Fitting a nanobody to carboxymuconolactone decarboxylase

This site on carboxymuconolactone decarboxylase poses a problem of mixed chemistry. Its helices expose leucine, phenylalanine and methionine side chains, with glutamates and a glutamine close by. A binder has to cover the oily surface without cutting the polar groups off from water and leaving them unpaired.

Target sequence: MTLVGGNSRQKGTKKPFRLKEPRLAPLTEAQWSEEQIKLLAPFKDEDGKVLNVIATLARHPKLFEHFMTFALYILQEQTLPARDREILILRIGWLCQAEYEFGQHTLAGKSVGLTDEEILRITKGPDEPGWSAFDAALIRAVDEFYYDAIISDATWKVLSERYNEHQLMDVIFTVGDYNLVSWALNSCGVQLEKGVPGFPEGSKK

Starting nanobody: QLQLVESGGGLVQAGGSMRLSCAASRNTSNYFVGWHRQAPGKQRELVAYIFGKFTYYADSVKGRFTISRDNTKNTVYLQMNSLKVEDTAVYYCAAGKFLGFPEYWGQGTQVTVSS

Co-folded model of the target and the binder:
Amino acid sequence: MTLVGGNSRQKGTKKPFRLKEPRLAPLTEAQWSEEQIKLLAPFKDEDGKVLNVIATLARHPKLFEHFMTFALYILQEQTLPARDREILILRIGWLCQAEYEFGQHTLAGKSVGLTDEEILRITKGPDEPGWSAFDAALIRAVDEFYYDAIISDATWKVLSERYNEHQLMDVIFTVGDYNLVSWALNSCGVQLEKGVPGFPEGSKK
Amino acid sequence: QLQLVESGGGLVQAGGSMRLSCAASRNTSNYFVGWHRQAPGKQRELVAYIFGKFTYYADSVKGRFTISRDNTKNTVYLQMNSLKVEDTAVYYCAAGKFLGFPEYWGQGTQVTVSS
């Protein structure tokens, strides 16, 4: 039992416990305080519904407001091409086994040009055939952050041939943001909304 | 679908002011509504957005431009003060969902700032 090739590095390789029901349920509209009504109003869809993650995080309105300022930077303002951002988010969501994050970002990723084939390939990793050298380096960066908490010199070199300093920093903070979000989603037991896809069929080992 | 129509562009002298309007075909209170601009030979850039209580301004316009929303008219405004020649561009209104990206775009309005 000493053959532990990666005991300290078996993140994402174990079959982790996952909640099948919310531990912290998303708030229903009847439960909203006056503060939450104001905060959540812009997040309502056409049917008056709010995403489960939003209704869960709003349980802590002050945290929600501060976190959303940073999250909106990552989602709407940052310097990475949107396609590259979604590759990073999907990969970290897969490694963390955060099906909610992966499913919602499958939709977002497709809206910026990722194909079903590419989304499946993200679950396979950076050595799967079909990646350009740069796209493989994006995925490898996520794996290095997840397992080693640092990007290697080799991966940094590949990314820096295209990305400037702000873009390199945005890689770090995008992956970090969605690792944090994955912890919150998994620990609170946030469940996918009806009709949102989960992990792709071919991703099961 | 959501349709967006910009108005208010035109010619203005440097140092002047102008207000752009983005009229939506329906309520946009649950959308990011933002202004992007594209100068000749340059890539389109995000200038400002509004989403609920959250607003954003590009560094190049912060302090000079103000974005606001009138939900009773389904209209988002960009008040542009202290205009510079560098602000010359086609300005596009765009709207998208919280986790999405701009899905709906207006046709653009030309803003020309003369020296």

All structures and effects on binding here are computed estimates, presumably reasonable but never measured. Numbering runs sequentially along each chain rather than by an antibody scheme, and residues belong to the nanobody unless assigned to the target. Each mutant is built on and compared with the running best, initially the starting design.

1. What does Tyr31Leu do in CDR1? The mutant is expected to be a much weaker binder. Tyr31 forms a hydrogen bond with the target's Glu46, which a leucine side chain cannot make. That bond may matter in the starting design, but the mutant has no reliably modelled pose, so the cause is uncertain. Tyr31 stays.

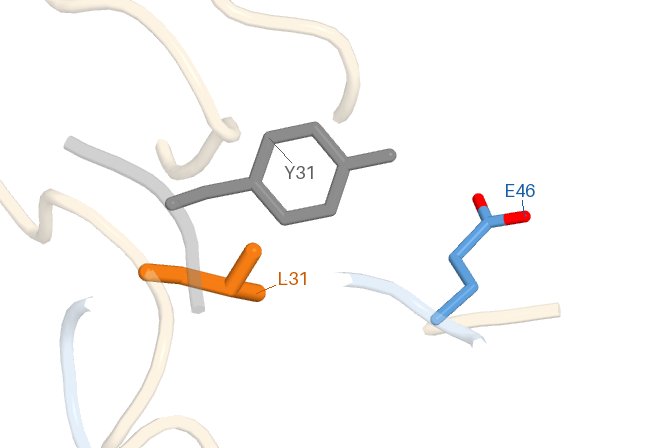
Tyr31Leu beside the target's Glu46, with the old side chain in gray, the new one in orange and the target in blue. Dashes in these pictures mark polar contacts in a single prediction; the discussion ignores those that don't recur across predictions.

2. How does Asn30Phe fare next door? A much weaker binder is predicted, and the change is dropped. Asn30 rests against the target's Lys44 and hydrogen-bonds to its backbone. Phenylalanine is bulkier and has no polar group to offer, which probably suits this target loop poorly, although the mutant cannot be placed with confidence.

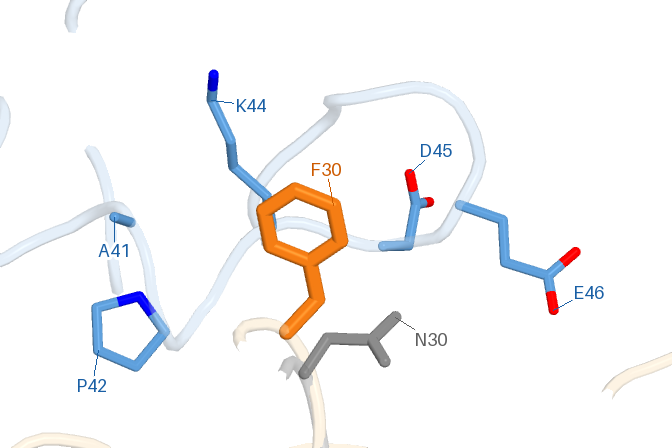
Asn30Phe with the target's Ala41, Pro42, Lys44, Asp45 and Glu46.

3. What follows from Tyr49Phe/Lys53Asn in CDR2? Expected binding is far weaker, so the starting design stands. Tyr49 hydrogen-bonds to the target's Glu77, and Lys53 forms a salt bridge with the target's Glu65. The changes remove the hydroxyl and the charge behind those contacts, and no dependable pose emerges. Either loss, or both, could be responsible.

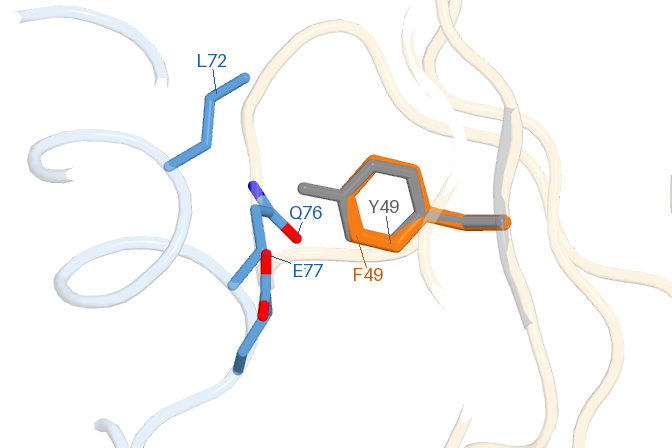
Tyr49Phe laid onto the earlier design's pose, near the target's Leu72, Gln76 and Glu77.

4. How does Phe32Trp/Tyr56Arg compare? It is expected to be a weaker binder and is set aside. In CDR1, Phe32 lies against the target's Leu72 and Gln76; tryptophan gains a hydrogen bond to the glutamine but leaves the leucine. In CDR2, Arg56 keeps tyrosine's contact with the target's Glu77 and adds a salt bridge, while packing shifts around Phe51 and Phe54. The new polar bonds may not repay the disturbed hydrophobic fit, but the two changes cannot be judged separately.

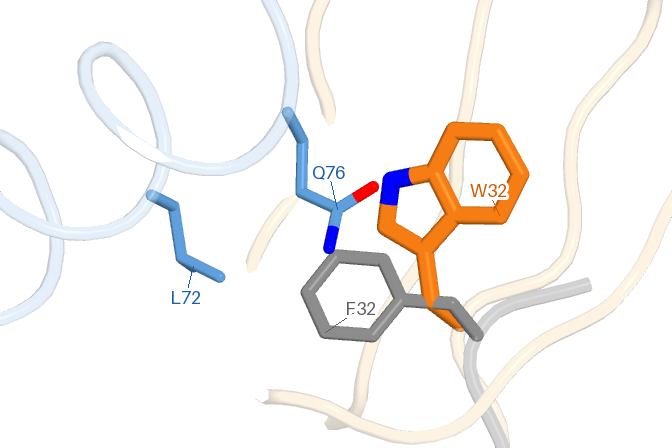
Phe32Trp with the target's Leu72 and Gln76.

5. What is the effect of Tyr56Phe/Pro102Asn? This mutant is expected to be a stronger binder and becomes the running best. Phe56 lies against the target's Glu77 as tyrosine does, suggesting that the hydroxyl is dispensable. Position 102 in CDR3 has no consistent target contact before or after. Elsewhere, Phe54 loses touch with the target's Phe43, and Phe98 loses a backbone hydrogen bond to the target's Gln76. These contacts do not explain the gain, and neither change can claim it alone.

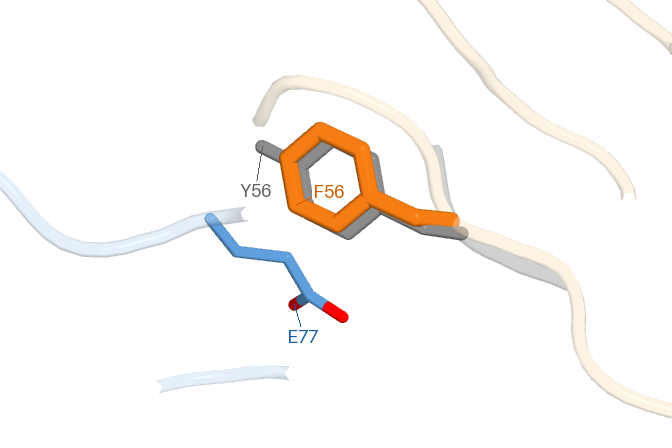
Tyr56Phe beside the target's Glu77.

6. What happens with Gly96Asn in CDR3? The prediction is a stronger binder, and the change is carried forward. Glycine makes no lasting contact, whereas asparagine hydrogen-bonds to the target's Gln76. Amides can both donate and accept hydrogen bonds, so this pairing plausibly accounts for the gain. Phe98 and Phe101 also pick up contacts with the target's Leu51 and Leu107, respectively, while Tyr31 gives up its bond to the target's Glu46.

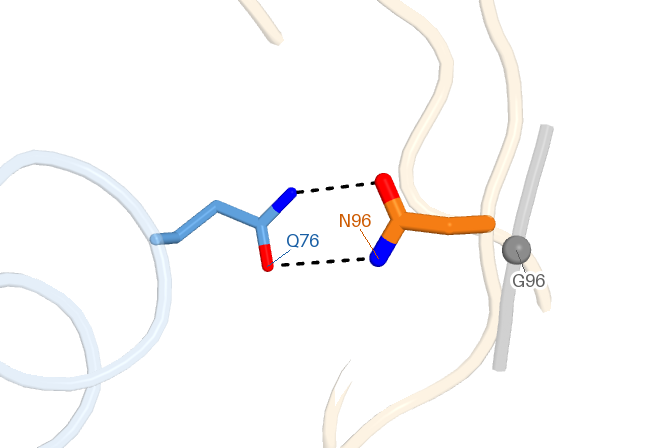
Gly96Asn beside the target's Gln76.

7. Where does Phe56Lys/Phe98Leu leave the design? It is expected to be a far weaker binder, and neither change is kept. In CDR3, Phe98 spans a hydrophobic patch formed by the target's Phe43, Leu51, Ile54, Met68, Leu72 and Leu75; the smaller leucine reaches only the last of these. Lys56 adds a salt bridge to the target's Glu77. The uncovered patch is the likeliest cause, though losing the ring at position 56 may contribute.

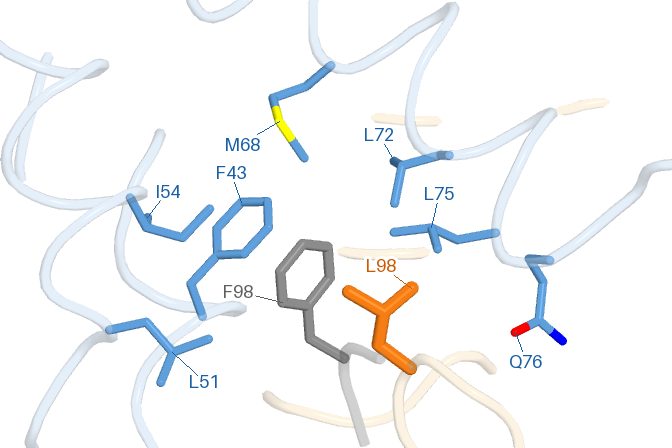
Phe98Leu among the target's Phe43, Leu51, Ile54, Met68, Leu72, Leu75 and Gln76.

8. What comes of Tyr49Lys/Phe51Trp in CDR2? A much weaker binder is expected, leaving the running best in place. Tyr49 touches the target's Gln76 and hydrogen-bonds to its Glu77, while Phe51 sits against the target's Pro42 and Phe43. Lysine removes a flat packing surface and tryptophan may crowd its neighbours, but without a trustworthy pose both explanations are conjecture.

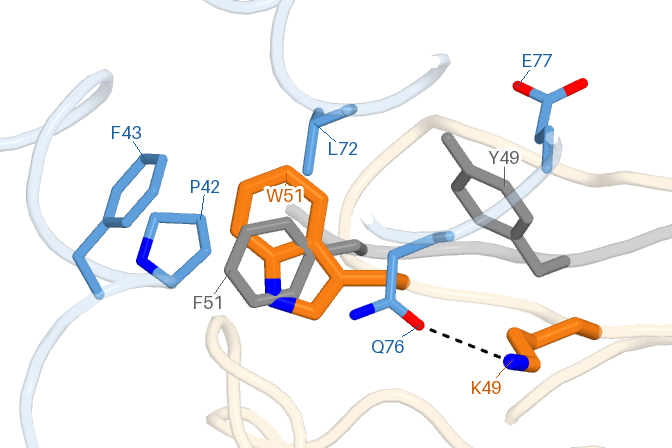
Tyr49Lys/Phe51Trp with the target's Pro42, Phe43, Leu72, Gln76 and Glu77.

9. How does the site respond to Phe32His? Binding is predicted to weaken, so Phe32 remains. Histidine still touches the target's Gln76 but no longer its Leu72, which Phe51 now contacts. The smaller, more polar ring is probably a poorer partner for leucine. Tryptophan loses the same contact in mutant 4, suggesting that shape matters as well as polarity.

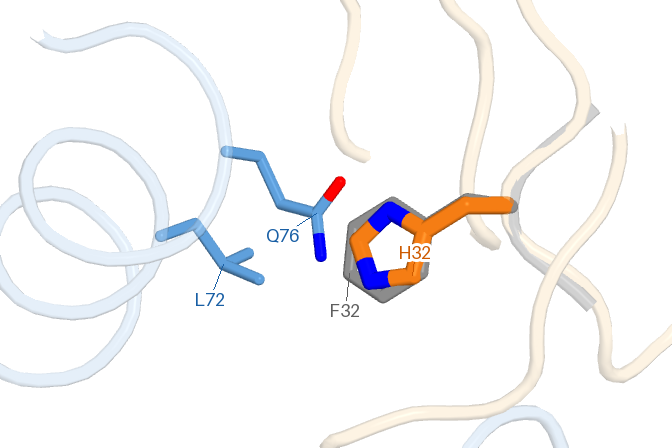
Phe32His with the target's Leu72 and Gln76.

10. What does the charge reversal Lys97Asp do in CDR3? It is expected to make a much weaker binder and is discarded. Lys97 forms a salt bridge with the target's Glu46, whereas aspartate finds no stable partner, and Leu99 also loses contact with the target's Leu75. Beyond breaking the bridge, a negative charge may be repelled by this target loop, which also carries Asp45.

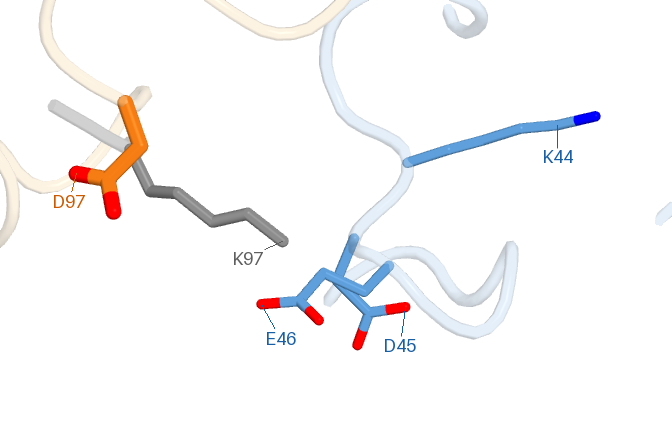
Lys97Asp near the target's Lys44, Asp45 and Glu46.

11. How does Gly100Asn, further along CDR3, turn out? The mutant is expected to be a much stronger binder and takes over as the running best. Both glycine and asparagine only graze the target's Ser111. The difference appears at neighbouring Phe101, which trades the target's Leu107 for its Leu75 and Arg85 and gains a backbone hydrogen bond to its Ser111. The benefit therefore seems indirect, perhaps because replacing a flexible glycine favors a loop shape that seats Phe101 better.

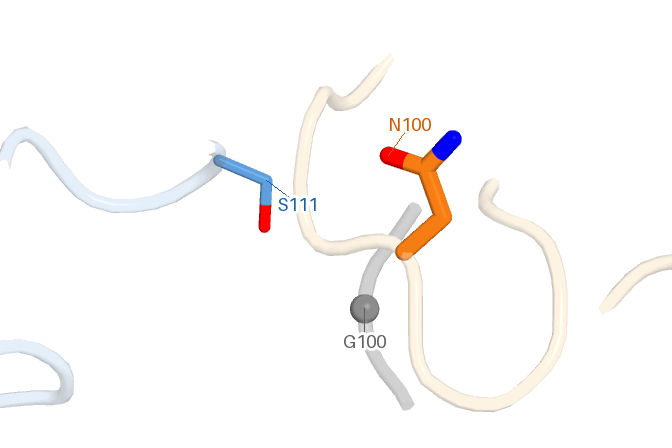
Gly100Asn beside the target's Ser111.

12. What does Tyr49Lys do by itself? A weaker binder is predicted, and tyrosine is retained. Lysine hydrogen-bonds to the target's Gln76, but loses tyrosine's packing there and both its packing and its bond with the target's Glu77. No salt bridge replaces them, so the ring and hydroxyl appear to fit better than a flexible charge. Because the running best has changed since mutant 8, this does not settle the role of Phe51Trp there.

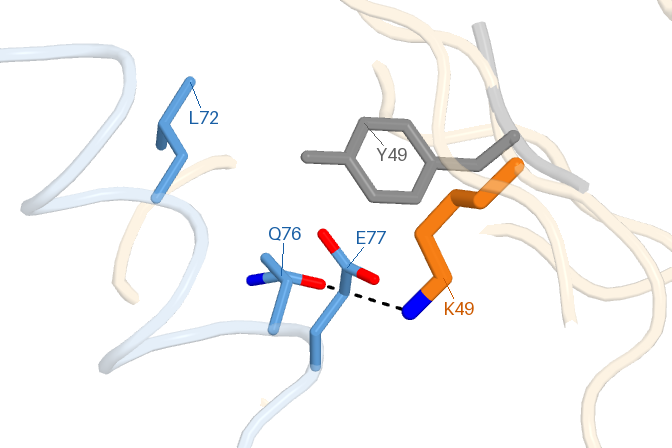
Tyr49Lys with the target's Leu72, Gln76 and Glu77.

13. How does Phe56Ile measure up? It is expected to be a weaker binder, so Phe56 stays. Both side chains touch the target's Glu77, and the contacts alone do not explain the difference. A flat ring may cover the glutamate's methylene groups better than a shorter, branched side chain.

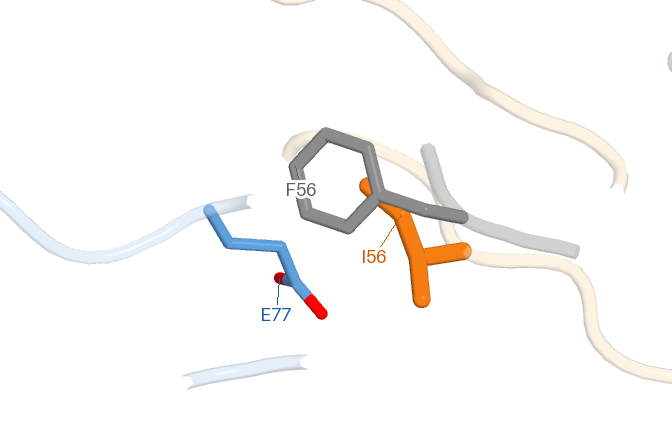
Phe56Ile beside the target's Glu77.

14. What results from Phe32Arg/Lys97Ala? The pair is predicted to give a far weaker binder and is not adopted. Arg32 hydrogen-bonds to the target's Gln76 but loses its Leu72, and Ala97 cannot form the salt bridge to the target's Glu46. These losses echo mutants 9 and 10, so both probably count, in unknown proportions.

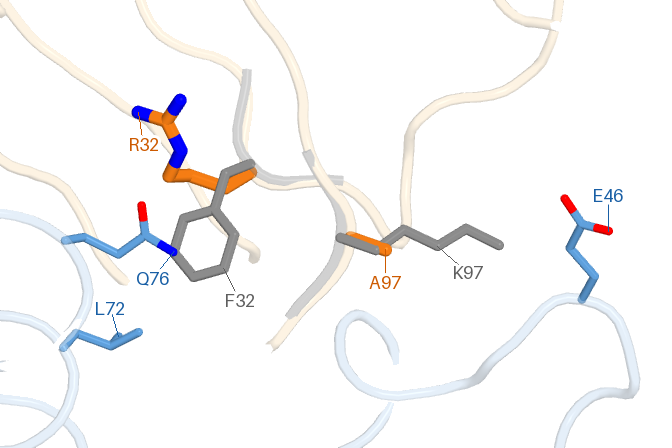
Phe32Arg/Lys97Ala with the target's Glu46, Leu72 and Gln76.

15. What does Tyr31Arg do in CDR1? Expected binding is about the same, and the running best is unchanged. Tyr31 has no persistent target contact in this design, and arginine makes none either, despite a charge that could pair with the target's Glu46. The contrast with mutant 1 may reflect the different replacement, or the fact that tyrosine's hydrogen bond is already gone.

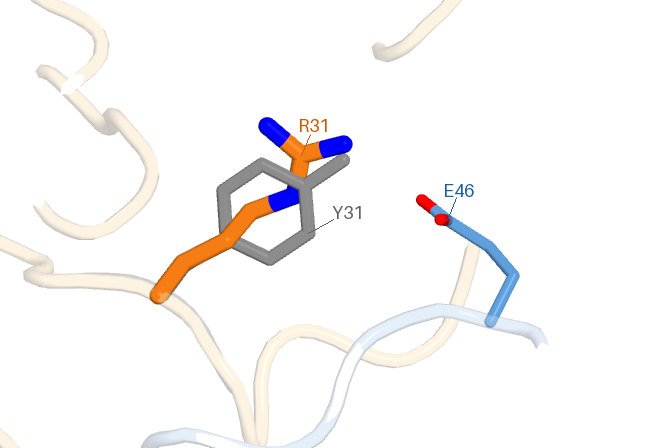
Tyr31Arg near the target's Glu46.

The best design overall is mutant 11, which carries Tyr56Phe/Gly96Asn/Gly100Asn/Pro102Asn. It is expected to be a much stronger binder than the starting nanobody, and its interface is modelled with confidence.

Final sequence: QLQLVESGGGLVQAGGSMRLSCAASRNTSNYFVGWHRQAPGKQRELVAYIFGKFTFYADSVKGRFTISRDNTKNTVYLQMNSLKVEDTAVYYCAANKFLNFNEYWGQGTQVTVSS

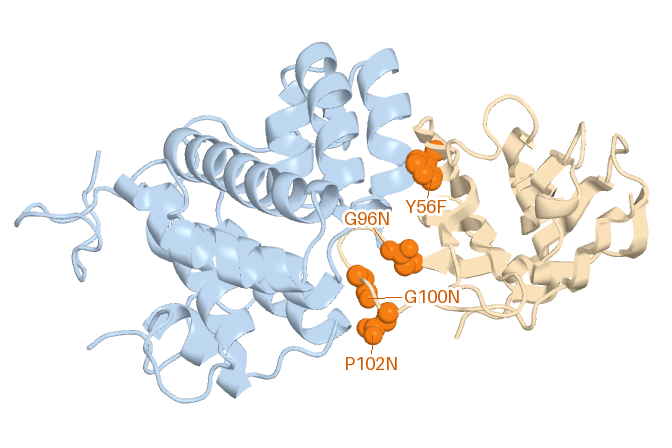
The whole final complex, with the target in pale blue, the nanobody in pale orange and the side chains that differ from the start as orange spheres.

The predictions favor aromatic side chains over this target's hydrophobic surface. Phe98 covers the broad patch around the target's Met68 and Leu72, Phe32 spans its Leu72 and Gln76, and Phe51, Phe54, Leu99 and Phe101 extend the packing, though the last three go untested. Beside the target's Glu77, the preferred residues are tyrosine at 49 and phenylalanine at 56.

Around these rings, the predictions favor particular polar partners: Lys97 for the target's Glu46, Asn30 for the backbone of its Lys44 and, less certainly, Lys53 for its Glu65. Asparagine is preferred to glycine at 96 and 100, possibly for shaping CDR3, since neither is a steady contact in the final model. The changes to avoid are an acid at 97, a bulky hydrophobe at 30, and trading well-fitted rings for extra polar bonds: every mutant that adds a hydrogen bond from position 32 or a salt bridge from position 56 is expected to be a weaker binder, although each also carries a second change.